Engineer: The target is a bacterial transmembrane protein, possibly a single domain of it: MCYSSNGQFLTQIPTWLIVVAGWFVVHHLSQKRDQRKEARERVDQLVTAILSIEERAVRFHQSDSYQGDVARSLLFDIQRIIAKLKRHPFGSFVISPTLLKELRRAVTLKNFDASKFTRQEANSAILSNIADAVDDIEDQLEQEYERIYLSTEWFVVPSQQKNCR

The starting minibinder is: SSPEERAKKRRKRAEFLEIAEEYKAKGVDEEYIELLKNLFADEDVELEMLRNVVKLFLAQSKDPIAREMYRRILRVLEA

Computed backbone of the complex, before any changes:
Amino acid sequence: MCYSSNGQFLTQIPTWLIVVAGWFVVHHLSQKRDQRKEARERVDQLVTAILSIEERAVRFHQSDSYQGDVARSLLFDIQRIIAKLKRHPFGSFVISPTLLKELRRAVTLKNFDASKFTRQEANSAILSNIADAVDDIEDQLEQEYERIYLSTEWFVVPSQQKNCR
Amino acid sequence: SSPEERAKKRRKRAEFLEIAEEYKAKGVDEEYIELLKNLFADEDVELEMLRNVVKLFLAQSKDPIAREMYRRILRVLEA
Repeated sequence: MCYSSNGQFLTQIPTWLIVVAGWFVVHHLSQKRDQRKEARERVDQLVTAILSIEERAVRFHQSDSYQGDVARSLLFDIQRIIAKLKRHPFGSFVISPTLLKELRRAVTLKNFDASKFTRQEANSAILSNIADAVDDIEDQLEQEYERIYLSTEWFVVPSQQKNCR
Repeated sequence: SSPEERAKKRRKRAEFLEIAEEYKAKGVDEEYIELLKNLFADEDVELEMLRNVVKLFLAQSKDPIAREMYRRILRVLEA
């Protein structure tokens, strides 16, 4: 009769399960911290890229002459940053499509025709609209990062899994 | 924009897409084609801006196949 052997096995199941559960808890917390770090890095990279676009757009519009090389570079950089923002840069965040249209419009409209190009002063509407479009995107990125990853609830939600809508 | 302007842009976009697929097969840089596709699809982008962007690309391109594509696209936009 081996009931004590079976009893020892059943008694040890809770202990073994506690160890396994502890490992999953540690793994879960480490994964959440790594996801937050990755998201912070992506936000920093996107903000740096957007600020670089702003700086070069300001120089383009303030130049004494039309610089086609800079205009072409800006078009591609804007398209590349828009594509990155559309691909859910972190978590379930989706940037407002309106902000993306405002960025493209603010940088490129009116002065990209070489025959109509005019040097812009620092207080011009074109430069003010560029700054506003950049600020709005930066603000949304930072606000959504803070909402998702700096909330007290971050560590209790399920790991990064895509839900269907 | 007016319904007539939207219909005009849709016809020109259809012609552009046919040209884009032909030159994609000929090896024209897909990044330029994708940029133009996105501008044509954006309802806030007017035909004048599209023409200016294609003129810029034509002026800067050294690829004779791509230059042929840009000239054909300009004829569509200016028709």

Analyst: All structures and binding outcomes here are computed predictions, not measurements.

Engineer: What happens with Glu48Tyr and Gln60Arg in the binder?

Analyst: Predicted affinity falls sharply, so the starting design remains the template. Binder Glu48 only grazes target Lys116, while Gln60 lies against target Gly68 and hydrogen-bonds to Arg72. An arginine there might repel Arg72, but the variant has no reliable pose, and neither substitution can be singled out.

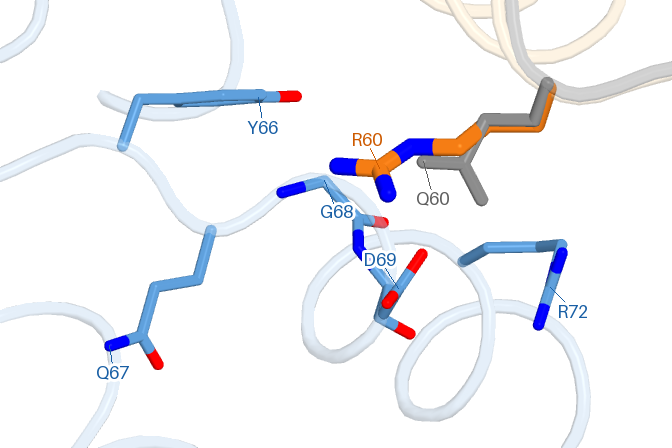
Gln60Arg overlaid on the earlier pose near target Gly68 and Arg72, with the old side chain gray, the new one orange and target residues blue. In every panel, a dashed line is a polar contact in that particular model; some don't hold up in repeat predictions, and the text doesn't count them.

Engineer: And Met49Glu, in the binder's third helix?

Analyst: It ranks better and becomes the template. Methionine rests against target Thr108. Glutamate hydrogen-bonds to that threonine, forms a salt bridge with Arg104 and touches Arg105 and Leu109. Binder Asn52 also gains a hydrogen bond to the Thr108 backbone. A long acidic side chain seems to suit this basic patch.

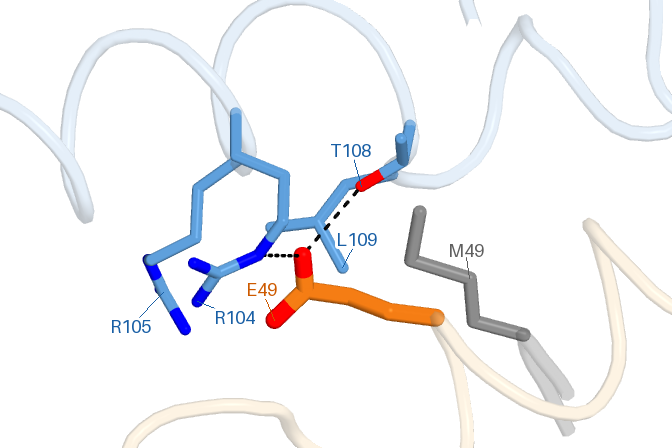
Met49Glu with target Arg104, Arg105, Thr108 and Leu109.

Engineer: What about Leu39Gln, in the second helix?

Analyst: The calculation strongly disfavors it. Leucine sits against target Gln79, whereas glutamine finds no lasting partner, and binder Asn52 loses its backbone bond. Leucine's nonpolar bulk may help seat the helix.

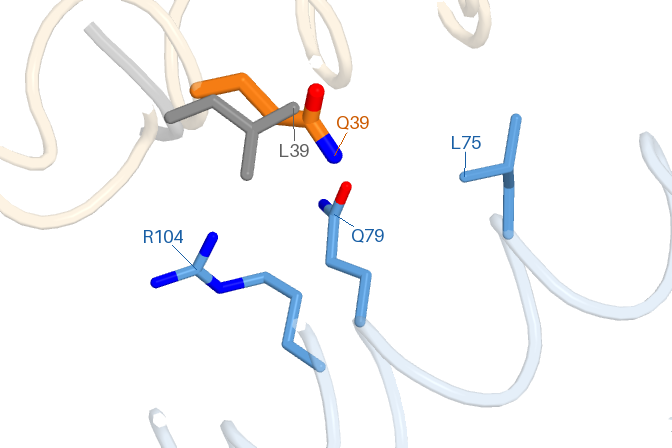
Leu39Gln with target Leu75, Gln79 and Arg104.

Engineer: How does Leu56Lys fare?

Analyst: Far worse, with no dependable pose predicted. Binder Leu56 nestles among target Gly68, Ala71, Arg72 and Phe112. Burying a charge in that largely nonpolar hollow is probably costly.

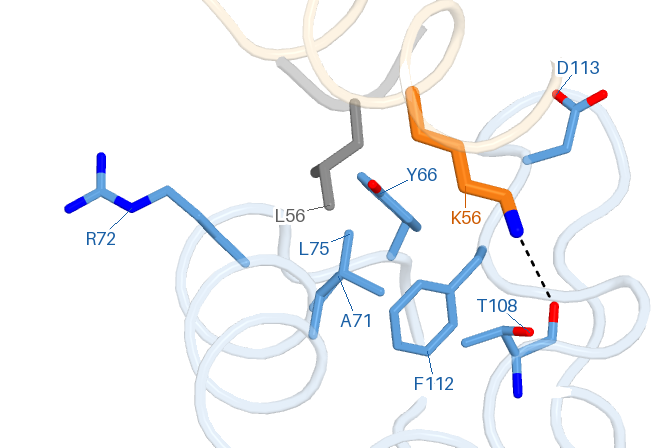
Leu56Lys with target Ala71, Arg72 and Phe112.

Engineer: What do Lys62Glu and Arg71Glu do together?

Analyst: Predicted affinity rises, and both enter the template. Neither binder position, in a loop and the fourth helix respectively, engages the target before or after, so contacts don't explain the gain.

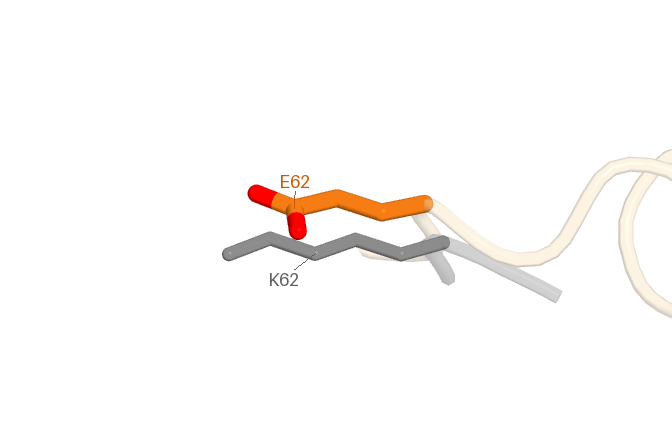
Lys62Glu, with no target residue close enough to draw.

Engineer: Next, Glu31Lys, Val45Ile and Glu49Arg?

Analyst: The ranking is essentially unchanged, and the template stays. Binder residue 31 keeps touching target Phe76, while residue 45 trades contact with Arg104 for a brush with Arg105. Arginine at binder position 49 loses the Arg104 salt bridge but hydrogen-bonds to the Arg105 backbone and still meets Leu109. A long hydrogen-bonding side chain may therefore serve without negative charge, though the other substitutions could be compensating.

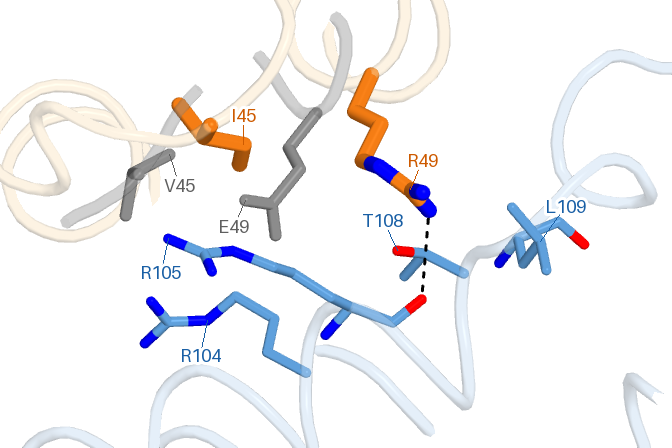
Glu49Arg and Val45Ile with target Arg104, Arg105 and Leu109.

Engineer: And Leu56Asp?

Analyst: The predicted effect is strongly negative, and the pose becomes uncertain. Leucine fills the site lined by target Tyr66, Gly68, Ala71, Arg72 and Phe112. With both charges disfavored, nonpolar filling appears to matter more than pairing with Arg72.

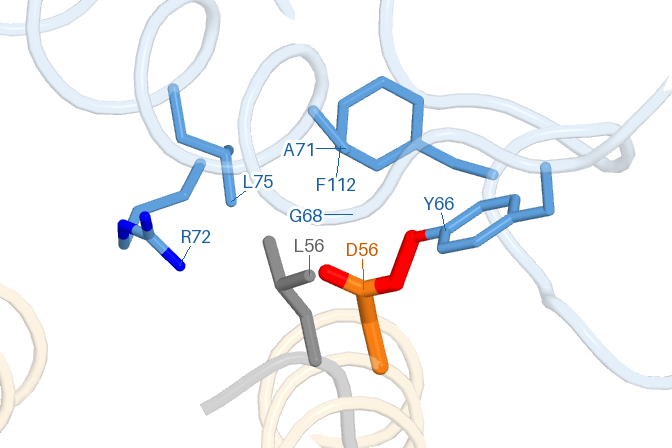
Leu56Asp with target Tyr66, Ala71, Arg72 and Phe112.

Engineer: What about Glu46Ser, in the loop before the third helix?

Analyst: Predicted affinity falls steeply. Glutamate forms a salt bridge with target Arg105, which short, neutral serine cannot replace. Binder Asp44, Glu48 and Glu49 also lose contacts, suggesting that the bridge steadies this whole stretch.

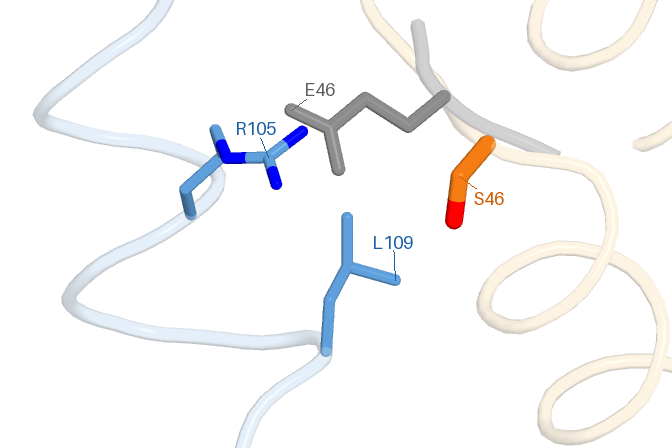
Glu46Ser with target Arg105 and Leu109.

Engineer: How about Leu39Lys with Val53Ala?

Analyst: That variant ranks much worse. Leucine's contact with target Gln79 dwindles to a graze with lysine, and alanine hardly reaches target Leu75, which valine covers. Binder Leu35 loses Leu75 too. Thinner nonpolar packing is a plausible cause, though the substitutions can't be separated.

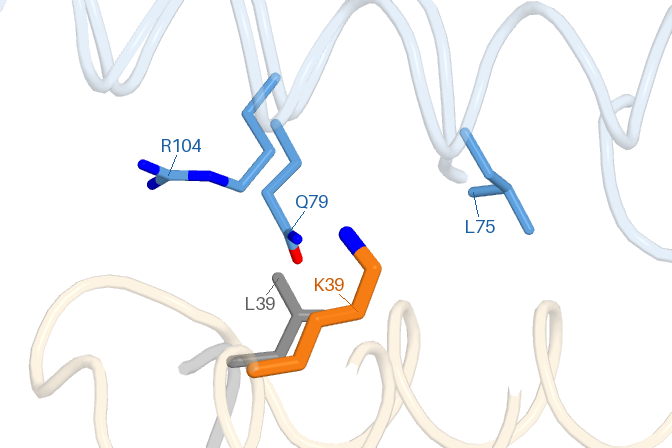
Leu39Lys with target Leu75, Gln79 and Arg104.

Engineer: And Asp44Glu with Glu49Gln?

Analyst: The calculation disfavors the pair. Binder residue 44 stays against target Lys101 but loses its backbone hydrogen bond with Arg104. Glutamine retains the Thr108 and Leu109 contacts but cannot form the Arg104 salt bridge. Either loss could contribute.

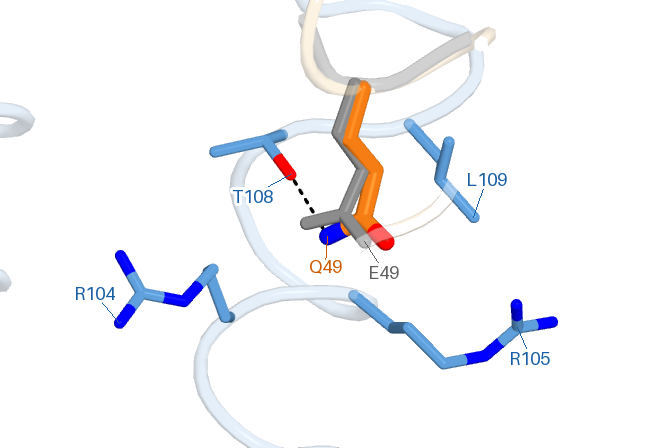
Glu49Gln with target Arg104, Thr108 and Leu109.

Engineer: What if Glu71Arg restores the original residue?

Analyst: The predicted effect is neutral, and the template keeps Glu71. Neither side chain holds on to the target. This hints that the earlier paired gain owes more to binder position 62.

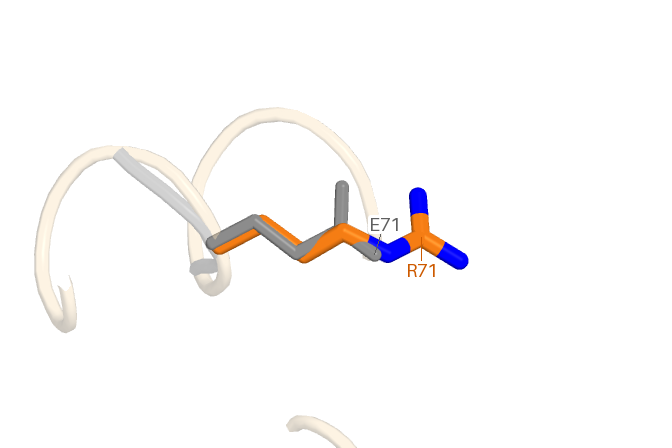
Glu71Arg, with no target residue within drawing range.

Engineer: And the reversion Glu49Met?

Analyst: Predicted affinity falls a long way. Methionine merely leans on target Thr108, giving up the hydrogen bond, the Arg104 salt bridge and the Leu109 contact. Binder Asp44 and Asn52 lose hydrogen bonds as well. Length without a polar tip seems insufficient.

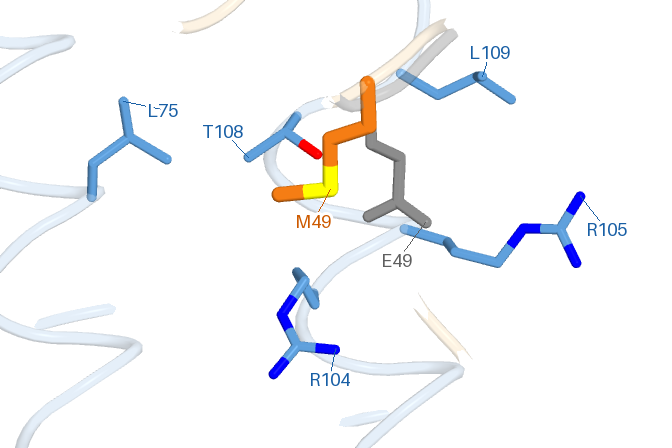
Glu49Met with target Arg104, Thr108 and Leu109.

Engineer: What comes of Glu49Ala with Leu56Phe?

Analyst: It ranks worse. Alanine gives up all of glutamate's contacts. Phenylalanine keeps target Ala71, Arg72 and Phe112 and adds Leu75, but leaves Tyr66 and Gly68. The pose shifts, so the ring's own effect is unclear.

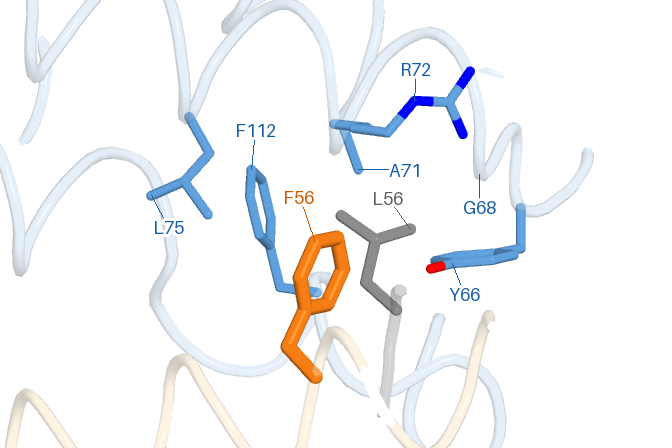
Leu56Phe with target Ala71, Arg72, Leu75 and Phe112.

Engineer: What about Lys12Met, Ser61Ala and Glu62Lys?

Analyst: The calculation favors this variant, which becomes the template, with Lys62 restored. None of these binder positions has a persistent target contact, before or after. Elsewhere, binder Leu39 moves from target Gln79 to Arg104, Asp44 gains a salt bridge with Lys101 and Glu46 meets Leu109, while some other contacts disappear. The effect looks indirect, and no single substitution can take credit.

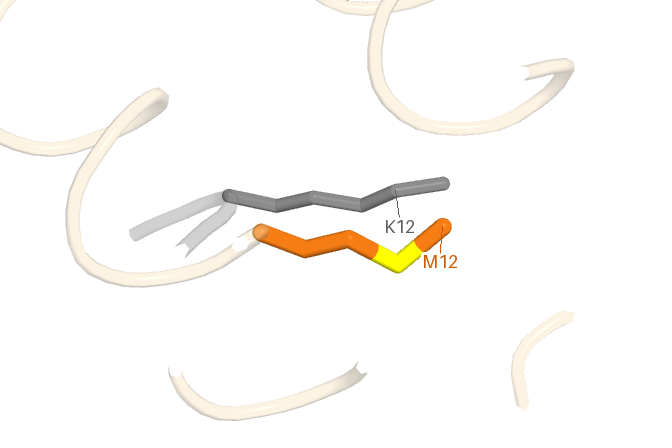
Lys12Met, with no target residue near enough to show.

Engineer: How do Glu31Gln, Glu48Ala and Glu49Asn fare?

Analyst: Their predicted effect is heavily negative. Binder residue 31 keeps target Phe76 but loses a salt bridge with Arg80. Alanine forfeits Glu48's contact with target Leu109 and its hydrogen bond to the Lys110 backbone. Asparagine only skims Thr108, whereas Glu49 bridges to Arg104 and Arg105. Lost charge and lost reach probably both matter.

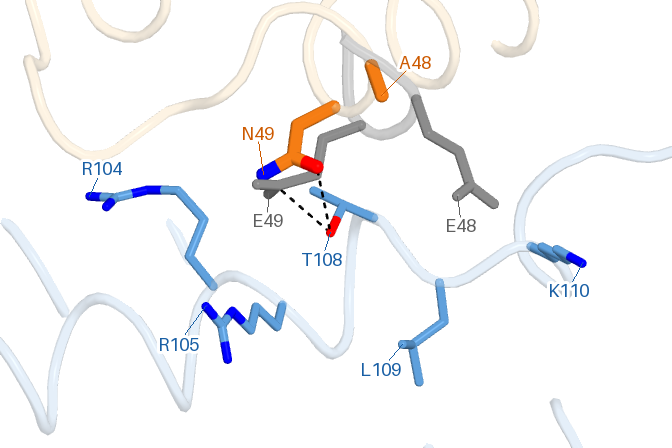
Glu49Asn and Glu48Ala with target Arg104, Arg105, Leu109 and Lys110.

Engineer: And Glu48Asp with Glu49Ala?

Analyst: This ranks far worse. Aspartate keeps the charge but loses target Leu109 and Lys110, perhaps because it is shorter. Alanine sheds both salt bridges and scarcely meets Thr108. Their separate costs are unknown.

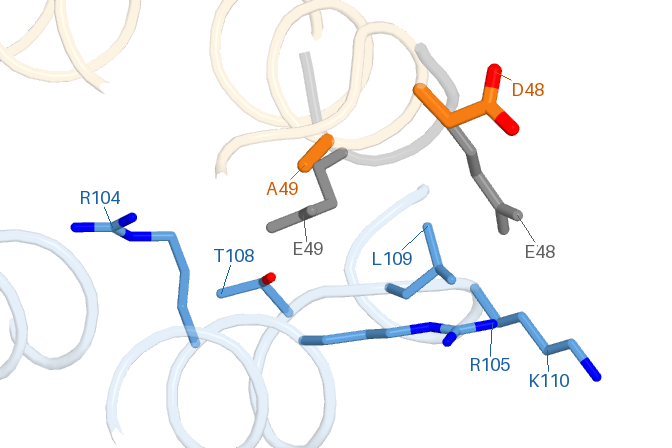
Glu49Ala and Glu48Asp with target Arg104, Arg105, Leu109 and Lys110.

Engineer: What about Leu39Trp with Lys55Phe?

Analyst: Predicted affinity falls markedly. Tryptophan keeps target Arg104, adds Leu75 and hydrogen-bonds to Gln79, but phenylalanine abandons binder Lys55's salt bridge with target Asp113. Binder Asp44, Glu46 and Glu48 also lose contacts. The missing bridge or the added bulk may outweigh tryptophan's gains.

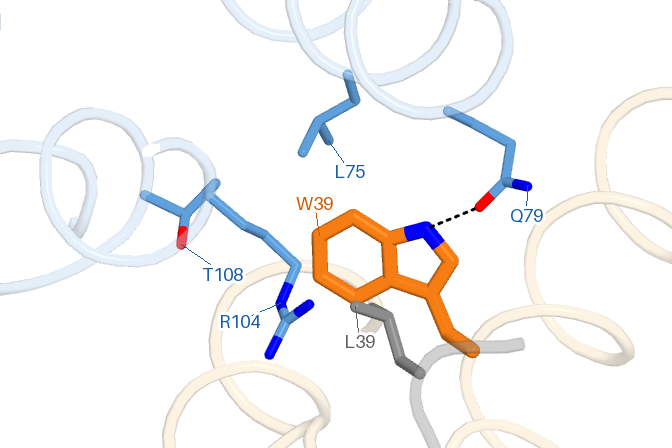
Leu39Trp with target Leu75, Gln79 and Arg104.

Engineer: And Tyr32Trp with Val53Ile?

Analyst: The pair is strongly disfavored by the calculation. Binder residue 32 still lies against target Arg72 and Phe76, and residue 53 against Leu75, so their own contacts don't explain it. The larger side chains may displace their neighbors, since binder Leu39 and Asp42 lose target Arg104, and Glu46 loses Leu109.

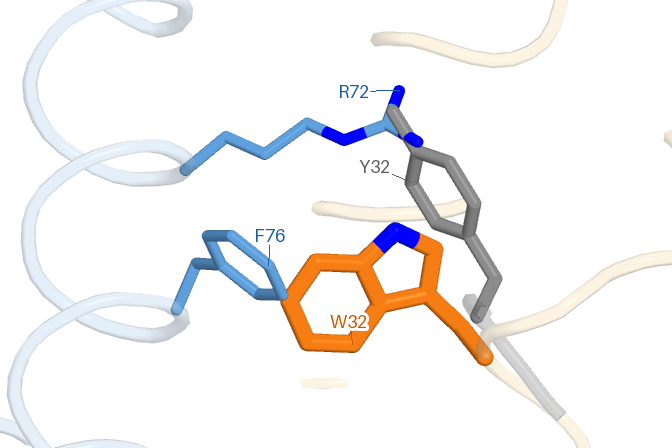
Tyr32Trp with target Arg72 and Phe76.

Engineer: Which design is best overall?

Analyst: The template carrying Lys12Met, Met49Glu, Ser61Ala and Arg71Glu ranks far better than the start, and its interface is predicted with confidence: SSPEERAKKRRMRAEFLEIAEEYKAKGVDEEYIELLKNLFADEDVELEELRNVVKLFLAQAKDPIAREMYERILRVLEA

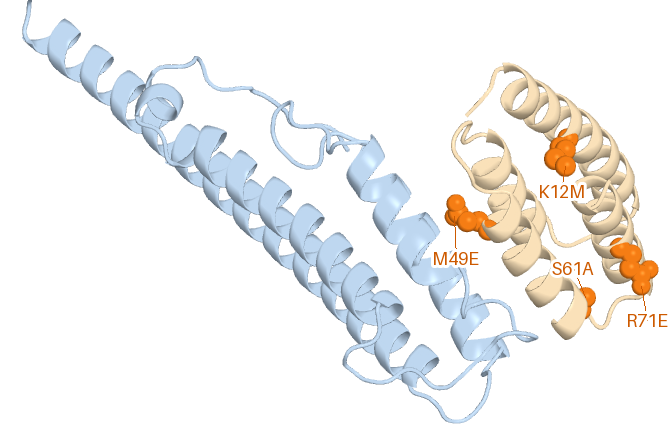
The final complex, with the target pale blue, the binder pale orange and side chains that differ from the start as orange spheres.

Engineer: What does this target want from a binder?

Analyst: The predictions favor a snug nonpolar core beside an acidic stretch. Binder Leu56 fills the hollow between target Tyr66, Ala71, Arg72 and Phe112, while Tyr32, Leu35, Val53 and Phe57 cover the surface around Leu75 and Phe76. Leucine is also preferred at binder position 39.

Binder Asp42, Asp44, Glu46 and Glu49 pair with the target's basic patch of Lys101, Arg104 and Arg105. Single substitutions support glutamate at 46 and 49, although arginine at 49 is tolerated in one combination. Around the edges, binder Glu48, Asn52 and Gln60 hydrogen-bond to the target backbone, Glu31 pairs with target Arg80, and Lys55 with Asp113.

The predictions argue against a charge at binder position 56, glutamine at 39, serine at 46, and short or nonpolar residues at 49. Variants that resize the core or shorten Glu48 also rank worse, though those substitutions appear only in combinations.